Client: The target is an MGMT family protein from Desulfuromonadales.

Target sequence: MAEKKTGLLFQCIYTLVKQIPPGYVCSYGCLAQKVGCTARTVGFALSALPARNDVPWQRIVNSRGMISPRADGGRHQLQRDLLEIEGVCFDGTNRIDLIAHGWNFP

Starting antibody Fv: VH: EVQLQQSGPELVKPGASVKMSCKASGYDFESYLLHWVKQKPGQGLEWIGYIVPFFGITKYNEKFKGKATLTSDKSSSTAYMELSSLTSEDSAVYYCARLLSEGYWGQGTLVTVSA VL: DIVMTQSPATLSVTPGDRVSLSCRASQSNVYNSHWYRQKSHESPRLLIKYASESASGIPSRFSGSGSGSDFTLSINSVEPEDVGVYYCQNSTYTLITFGSGTKLEIK

Predicted structure:
Amino acid sequence: MAEKKTGLLFQCIYTLVKQIPPGYVCSYGCLAQKVGCTARTVGFALSALPARNDVPWQRIVNSRGMISPRADGGRHQLQRDLLEIEGVCFDGTNRIDLIAHGWNFP
Amino acid sequence: EVQLQQSGPELVKPGASVKMSCKASGYDFESYLLHWVKQKPGQGLEWIGYIVPFFGITKYNEKFKGKATLTSDKSSSTAYMELSSLTSEDSAVYYCARLLSEGYWGQGTLVTVSA
Amino acid sequence: DIVMTQSPATLSVTPGDRVSLSCRASQSNVYNSHWYRQKSHESPRLLIKYASESASGIPSRFSGSGSGSDFTLSINSVEPEDVGVYYCQNSTYTLITFGSGTKLEIK
């Protein structure tokens, strides 16, 4: 029952993430508010994605416009590369301007 | 120290295929996109595509779909590009690179297509 | 696809000159342009990223500006080592496009 409800929640999260176009990002908190869950739940849902997937997980960043550190530093650096090829710019403190690149869900 | 060491020059005949390599060192090979770029003699740079070694996912410039095939071998930290159905238009130097804000380039592989 | 057009195609200068190299994208809303220099028989080298931010180890005489569709690389005082071909490069919608190039020569 709890696992089934968690699976539906994760699919809702993935559906919204897929709506973010290239060159735009959304914070964990903003996505969580749209879904009706916590930012931690969004983070867990994204970390649960299989290696090959069609969800643009790279477009989710923290509220400071930064890539969240993880135990696997390789994913952190890959996220940056994926965002940069989409046209996202990082400043000298490794922050993304969320006014310029932030996605507003309709 | 980030290094991208490319395979040596190739002299090949029209219609053949060629496969070149790019061996990475000094960084976590799986964690970065690796791009390929073409430069015909005396001409500009043309982006071919990239590979994500962690996932084996590729993205191609539409012009090079069917011409170039990008692969990688995680265990040897080596990326490969194969060019098929070679013509004189494929004679160029081919670079592997970590592009955008990183700016690391291999030394290039010269391919010469001659009858 | 975005076409990046550079002008002039060739620029012949005297050491000490201030020069400007132009790069124009075929579409507006280009968020960035990166600049590379390629010396003869060498791989390209990143000079400027995100239109205006200097890459690591790049002399202060190099600067970049512009937004939208028009970008400029400036060299405040050209030195003989600056001979080479300069390329702008854009990344938009997961596509990378290089400009046509500007060859810088010393008179």

Consultant: All structures and outcomes here are computed predictions, and none has been measured.

Client: Numbering each chain sequentially, what does heavy Tyr50Phe + heavy Leu100Phe + light Thr92Asn do?

Consultant: The combination is predicted to be severely damaging. In the starting design, heavy Tyr50 in CDR-H2 rests against target Ile85, heavy Leu100 in CDR-H3 lies against target Glu84 and Ile85, and light Thr92 in CDR-L3 only grazes that helix. The variant has no reliable placement on the target, and no single mutation can be blamed. The starting sequence remains the working design.

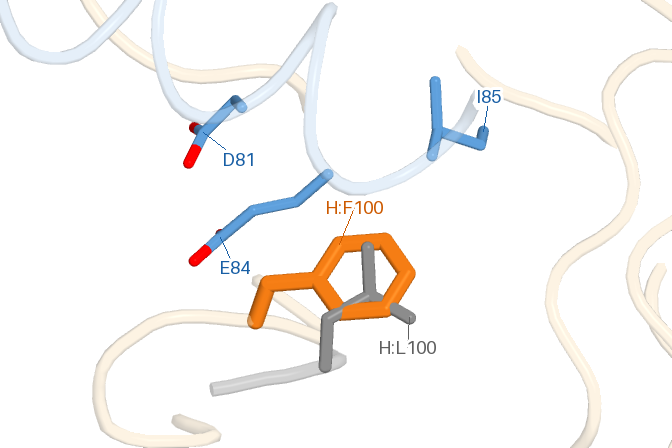
Heavy Leu100Phe near target Asp81, Glu84 and Ile85, with the old side chain gray, the new one orange and target residues blue. The close-ups each come from a single predicted structure, whose polar contacts are dashed; only those that persist from model to model count as bonds in the text.

Client: What about light Ser91Ala?

Consultant: It is predicted to be advantageous and becomes the working design. Light Ser91 in CDR-L3 touches target Ile85 and hydrogen-bonds to its backbone. Alanine gives up the bond but keeps the contact. A small nonpolar group may suit the space beside isoleucine better than a hydroxyl, which is costly to bury.

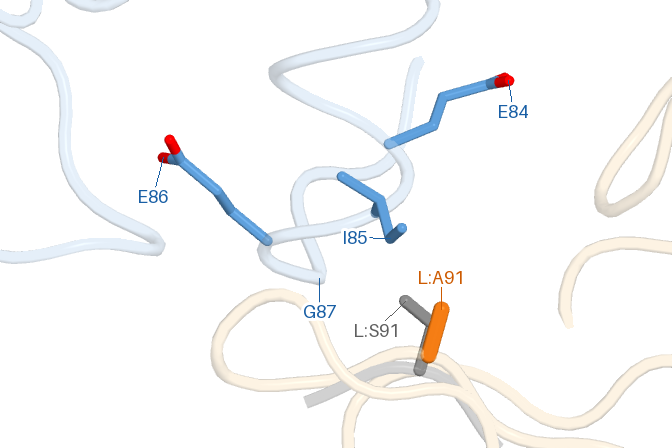
Light Ser91Ala beside target Glu84, Ile85, Glu86 and Gly87.

Client: How does heavy Leu33Trp fare?

Consultant: This is predicted to be highly damaging, so leucine stays. Heavy Leu33 in CDR-H1 nestles against target Asp81, Leu82 and Ile85, and its backbone hydrogen-bonds to Asp81. With tryptophan, the complex cannot be modelled with confidence. The large, rigid indole probably does not fit so close to the helix.

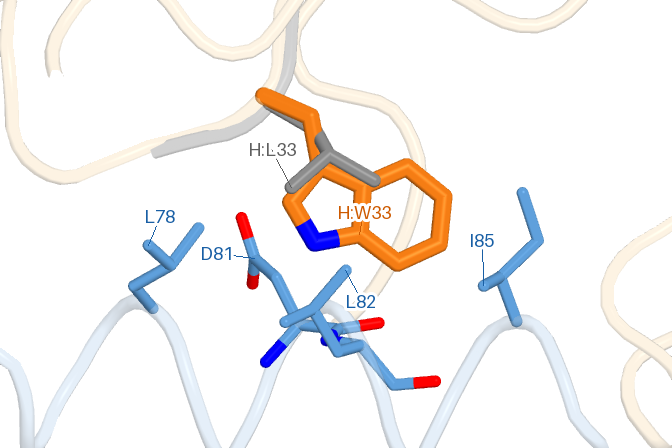
Heavy Leu33Trp overlaid on the working design's pose, with target Leu78, Asp81, Leu82 and Ile85.

Client: And heavy Tyr50Lys?

Consultant: Lysine is predicted to be severely damaging and is not kept. The tyrosine ring covers part of target Ile85, whereas the variant finds no dependable binding position. A flexible, charged chain is likely a poor substitute for a broad ring against a hydrophobic residue.

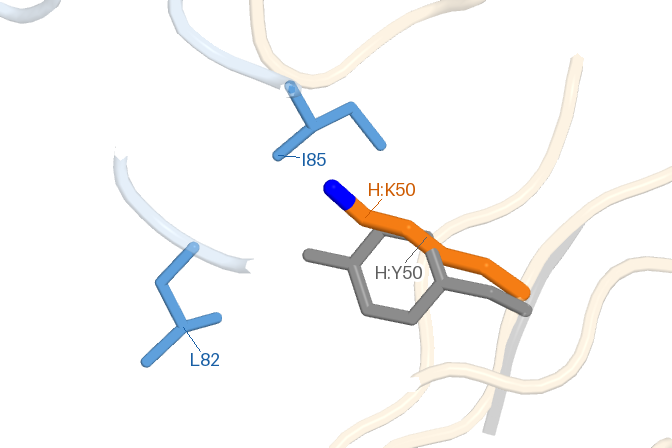
Heavy Tyr50Lys overlaid on the working design's pose, with target Leu82 and Ile85.

Client: What happens with heavy Glu102Asp?

Consultant: It is predicted to be tolerated, with essentially no change. Heavy Glu102 in CDR-H3 sits near target Asp81 and Glu84, which share its negative charge. The shorter aspartate is no longer close to Glu84 but remains near Asp81, so some repulsion presumably persists. The working design keeps glutamate.

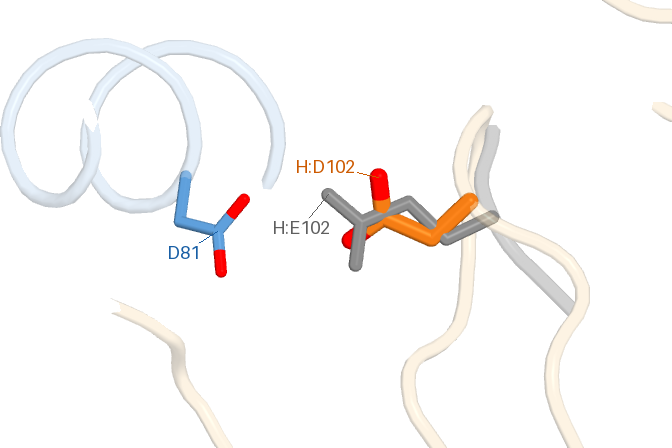
Heavy Glu102Asp near target Asp81.

Client: What is the effect of light Glu53Gln?

Consultant: Glutamine is predicted to be advantageous, and it is carried forward. Light Glu53 in CDR-L2 makes no lasting contact, while glutamine hydrogen-bonds to the backbone of target Phe90 and lies against target Asp91. The starting design's hydrogen bond from light Asn32 to the target Gly87 backbone also reappears. An amide can donate a hydrogen bond and is not repelled by aspartate, which plausibly lets it approach this loop.

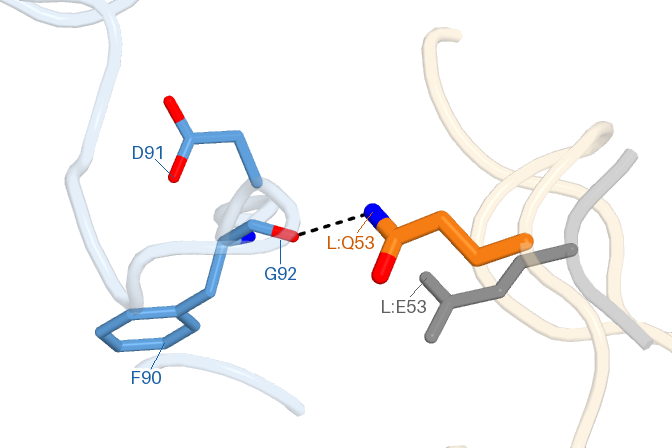
Light Glu53Gln beside target Phe90, Asp91 and Gly92.

Client: What does heavy Leu100Phe do by itself?

Consultant: It is predicted to be damaging, and leucine is retained. Phenylalanine still meets target Glu84 and Ile85, but neighboring heavy Ser101 loses its hydrogen bond to Glu84, and light Gln53 loses contact with target Asp91. The bulkier ring may nudge the surrounding loops out of position.

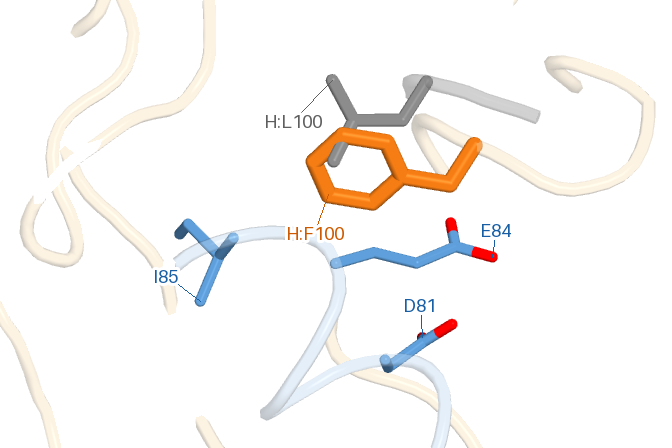
Heavy Leu100Phe with target Asp81, Glu84 and Ile85.

Client: And light Thr94Gly?

Consultant: This one is predicted to be tolerated, leaving things about level, and the working design is unchanged. Light Thr94 in CDR-L3 touches target Ile85, and their backbones share a hydrogen bond. Glycine loses the packing but keeps the bond, suggesting that the main chain does the useful work here.

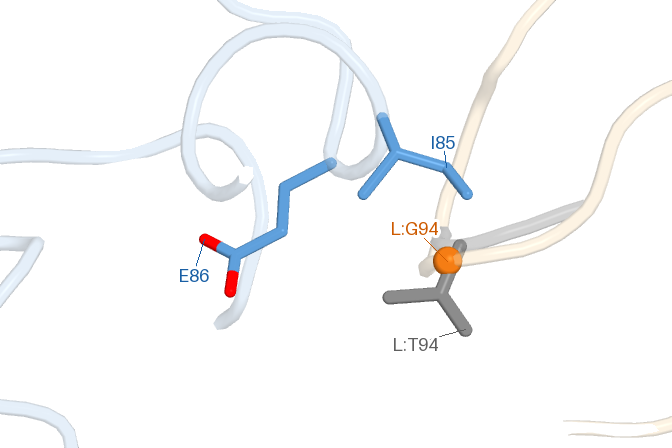
Light Thr94Gly beside target Ile85 and Glu86.

Client: How about heavy Leu100Asn?

Consultant: Asparagine is predicted to be severely damaging and is set aside. Leucine's contacts with target Glu84 and Ile85 give way to a complex too uncertain to interpret. Asparagine is close in size but polar, so together with the phenylalanine result this suggests the site needs both hydrophobicity and a compact shape.

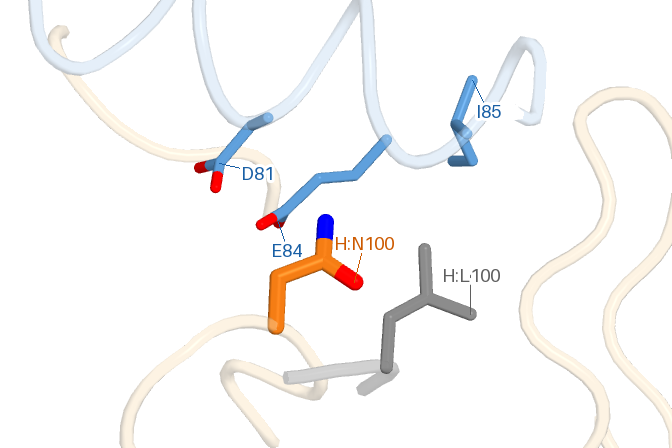
Heavy Leu100Asn with target Asp81, Glu84 and Ile85.

Client: What comes of heavy Leu100Phe + light Thr92Ser + light Leu95Ser?

Consultant: Together they are predicted to be damaging, and none is kept. Light Ser92 forms a backbone hydrogen bond with target Ile85, which threonine only grazes, while light Ser95 loses leucine's faint contact there. Heavy Phe100 still touches target Glu84 and Ile85, but the bond from heavy Ser101 to Glu84 disappears again, as does the backbone bond between light Tyr93 and target Glu86. The result resembles heavy Leu100Phe alone, though the serines' separate effects are unknown.

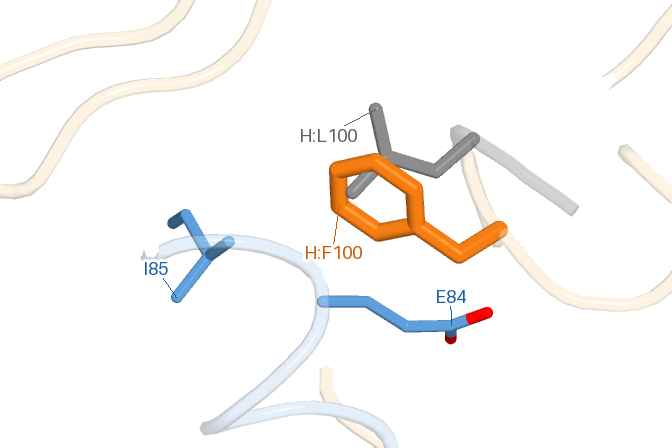
Heavy Leu100Phe, one of this variant's mutations, with target Glu84 and Ile85.

Client: What about heavy Gly56Ser?

Consultant: It is predicted to be tolerated, with no real gain or loss, so glycine stays. Either residue at this CDR-H2 position merely brushes target Arg52. The added hydroxyl apparently finds nothing useful to do at the edge of the interface.

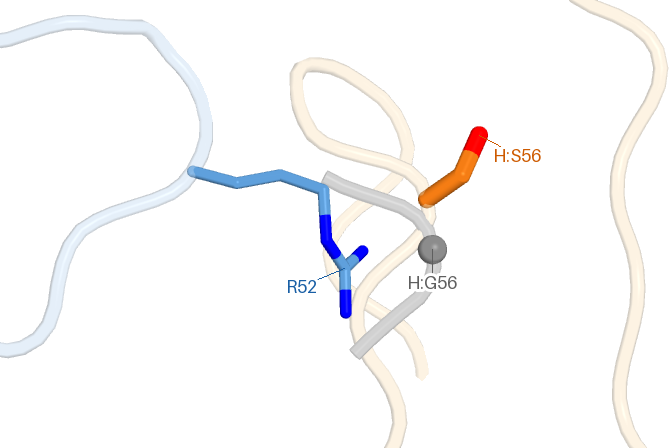
Heavy Gly56Ser near target Arg52.

Client: How does light Asn32Ser + light Tyr93Lys + light Thr94Gly turn out?

Consultant: The set is predicted to be advantageous and joins the working design. In CDR-L1, light Ser32 loses asparagine's hydrogen bond to the target Gly87 backbone and most of its contact with target Cys89. In CDR-L3, light Lys93 keeps the backbone bond to target Glu86 and newly reaches target Pro22, while light Gly94 keeps the backbone bond to target Ile85 without threonine's packing. Lysine's reach and positive charge may suit this acidic region. Since light Thr94Gly alone changes little, the gain probably involves the other mutations, but neither is isolated.

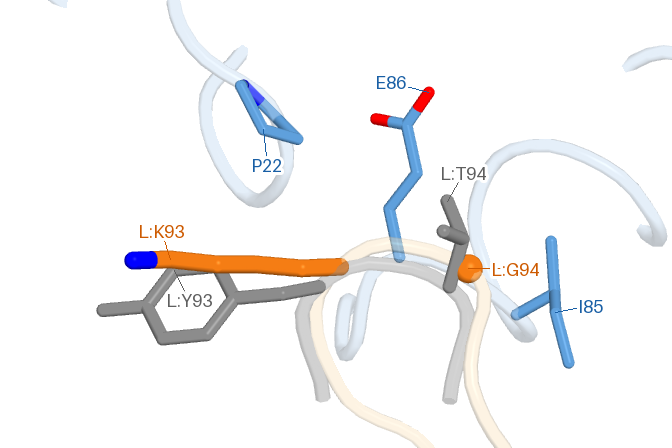
Light Tyr93Lys + light Thr94Gly with target Pro22, Ile85 and Glu86.

Client: And heavy Phe55Pro?

Consultant: Proline is predicted to be advantageous, and it is adopted. Heavy Phe55 in CDR-H2 touches target Ala51, Trp57 and Leu78 and makes a backbone hydrogen bond to target Arg52. Proline gives up Trp57 and Leu78, keeps Ala51 and the bond, and now rests against Arg52. It may stiffen the antibody loop in a shape that fits the target loop, although the contacts alone do not explain the gain.

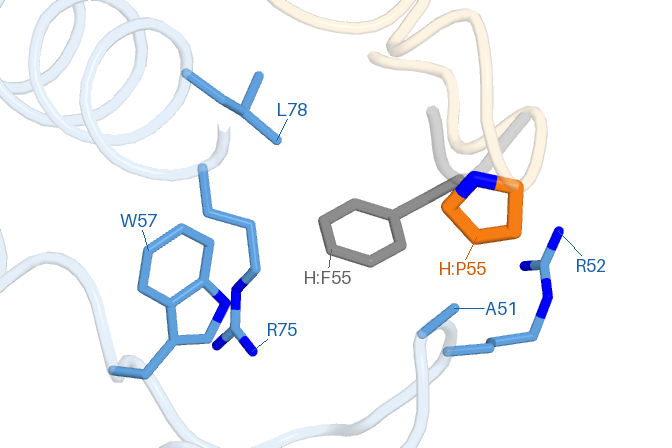
Heavy Phe55Pro among target Ala51, Arg52, Trp57, Arg75 and Leu78.

Client: What does heavy Tyr50Asp do?

Consultant: It is predicted to be damaging, so tyrosine stays. Aspartate trades the contact with target Ile85 for a salt bridge to target Arg52, which heavy Val52 and Ile57 now also touch. Meanwhile, heavy Leu33 loses Ile85, and heavy Phe54 and Pro55 lose target Ala51. The new charge pair seems not to repay the lost hydrophobic packing.

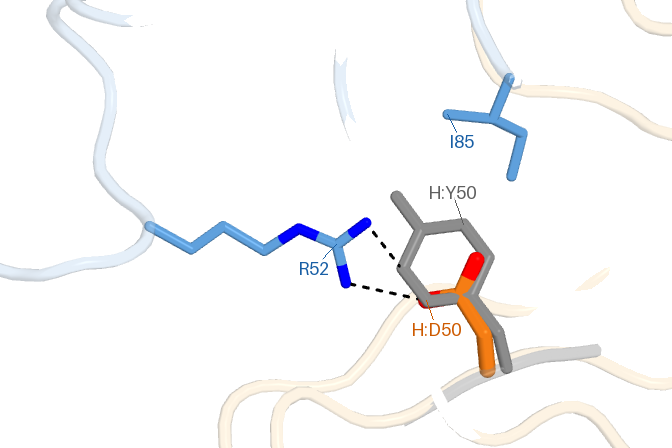
Heavy Tyr50Asp with target Arg52 and Ile85.

Client: And heavy Tyr50Leu?

Consultant: Leucine is predicted to be highly damaging and is not kept. Like tyrosine, it touches target Ile85, but the antibody sits on the target differently. Hydrophobicity alone therefore seems insufficient. Tyrosine's size and shape may help set the orientation, which would also fit the lysine and aspartate results.

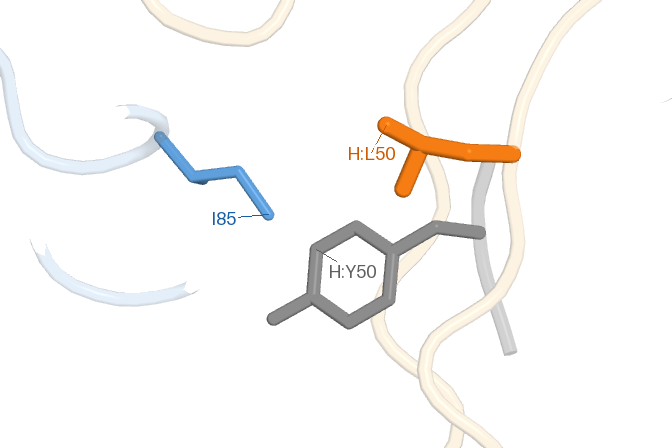
Heavy Tyr50Leu beside target Ile85.

Client: Which design is best overall?

Consultant: The one carrying heavy Phe55Pro + light Asn32Ser + light Glu53Gln + light Ser91Ala + light Tyr93Lys + light Thr94Gly. It is predicted to be far better than the start, with a confidently modelled interface.

Final sequence: VH: EVQLQQSGPELVKPGASVKMSCKASGYDFESYLLHWVKQKPGQGLEWIGYIVPFPGITKYNEKFKGKATLTSDKSSSTAYMELSSLTSEDSAVYYCARLLSEGYWGQGTLVTVSA VL: DIVMTQSPATLSVTPGDRVSLSCRASQSNVYSSHWYRQKSHESPRLLIKYASQSASGIPSRFSGSGSGSDFTLSINSVEPEDVGVYYCQNATKGLITFGSGTKLEIK

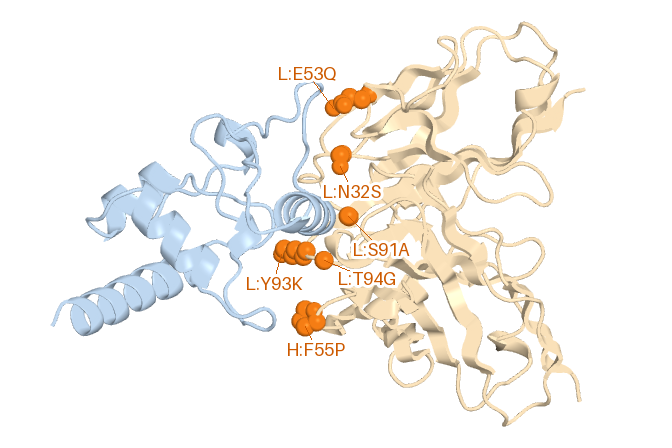
The whole final complex, with the target pale blue, the binder pale orange and side chains that differ from the start as orange spheres.

Client: What does this target want from a binder?

Consultant: The predictions favor a snug, largely nonpolar cradle around target Ile85, built from leucines at heavy 33 and 100, tyrosine at heavy 50, alanine at light 91 and isoleucine at light 96. Along the same helix, heavy Ser101 and light Tyr50 hydrogen-bond to target Glu84. Antibody backbone supplies further bonds, from heavy Ser31 and Leu33 to target Leu78 and Asp81, and from light Gly94 and Lys93 to target Ile85 and Glu86.

On the flanks, they favor a neutral amide at light 53 facing target Phe90 and Asp91, and proline at heavy 55 against target Ala51 and Arg52. Lysine at light 93 is supported only in combination, while heavy 56, heavy 102 and light 94 accept the modest changes tried.

They disfavor extra bulk at heavy 33 or 100, a polar side chain at heavy 100, a negative charge at light 53, and charged or smaller aliphatic replacements for heavy Tyr50. Above all, they favor preserving the fit around target Ile85, even over gaining a salt bridge.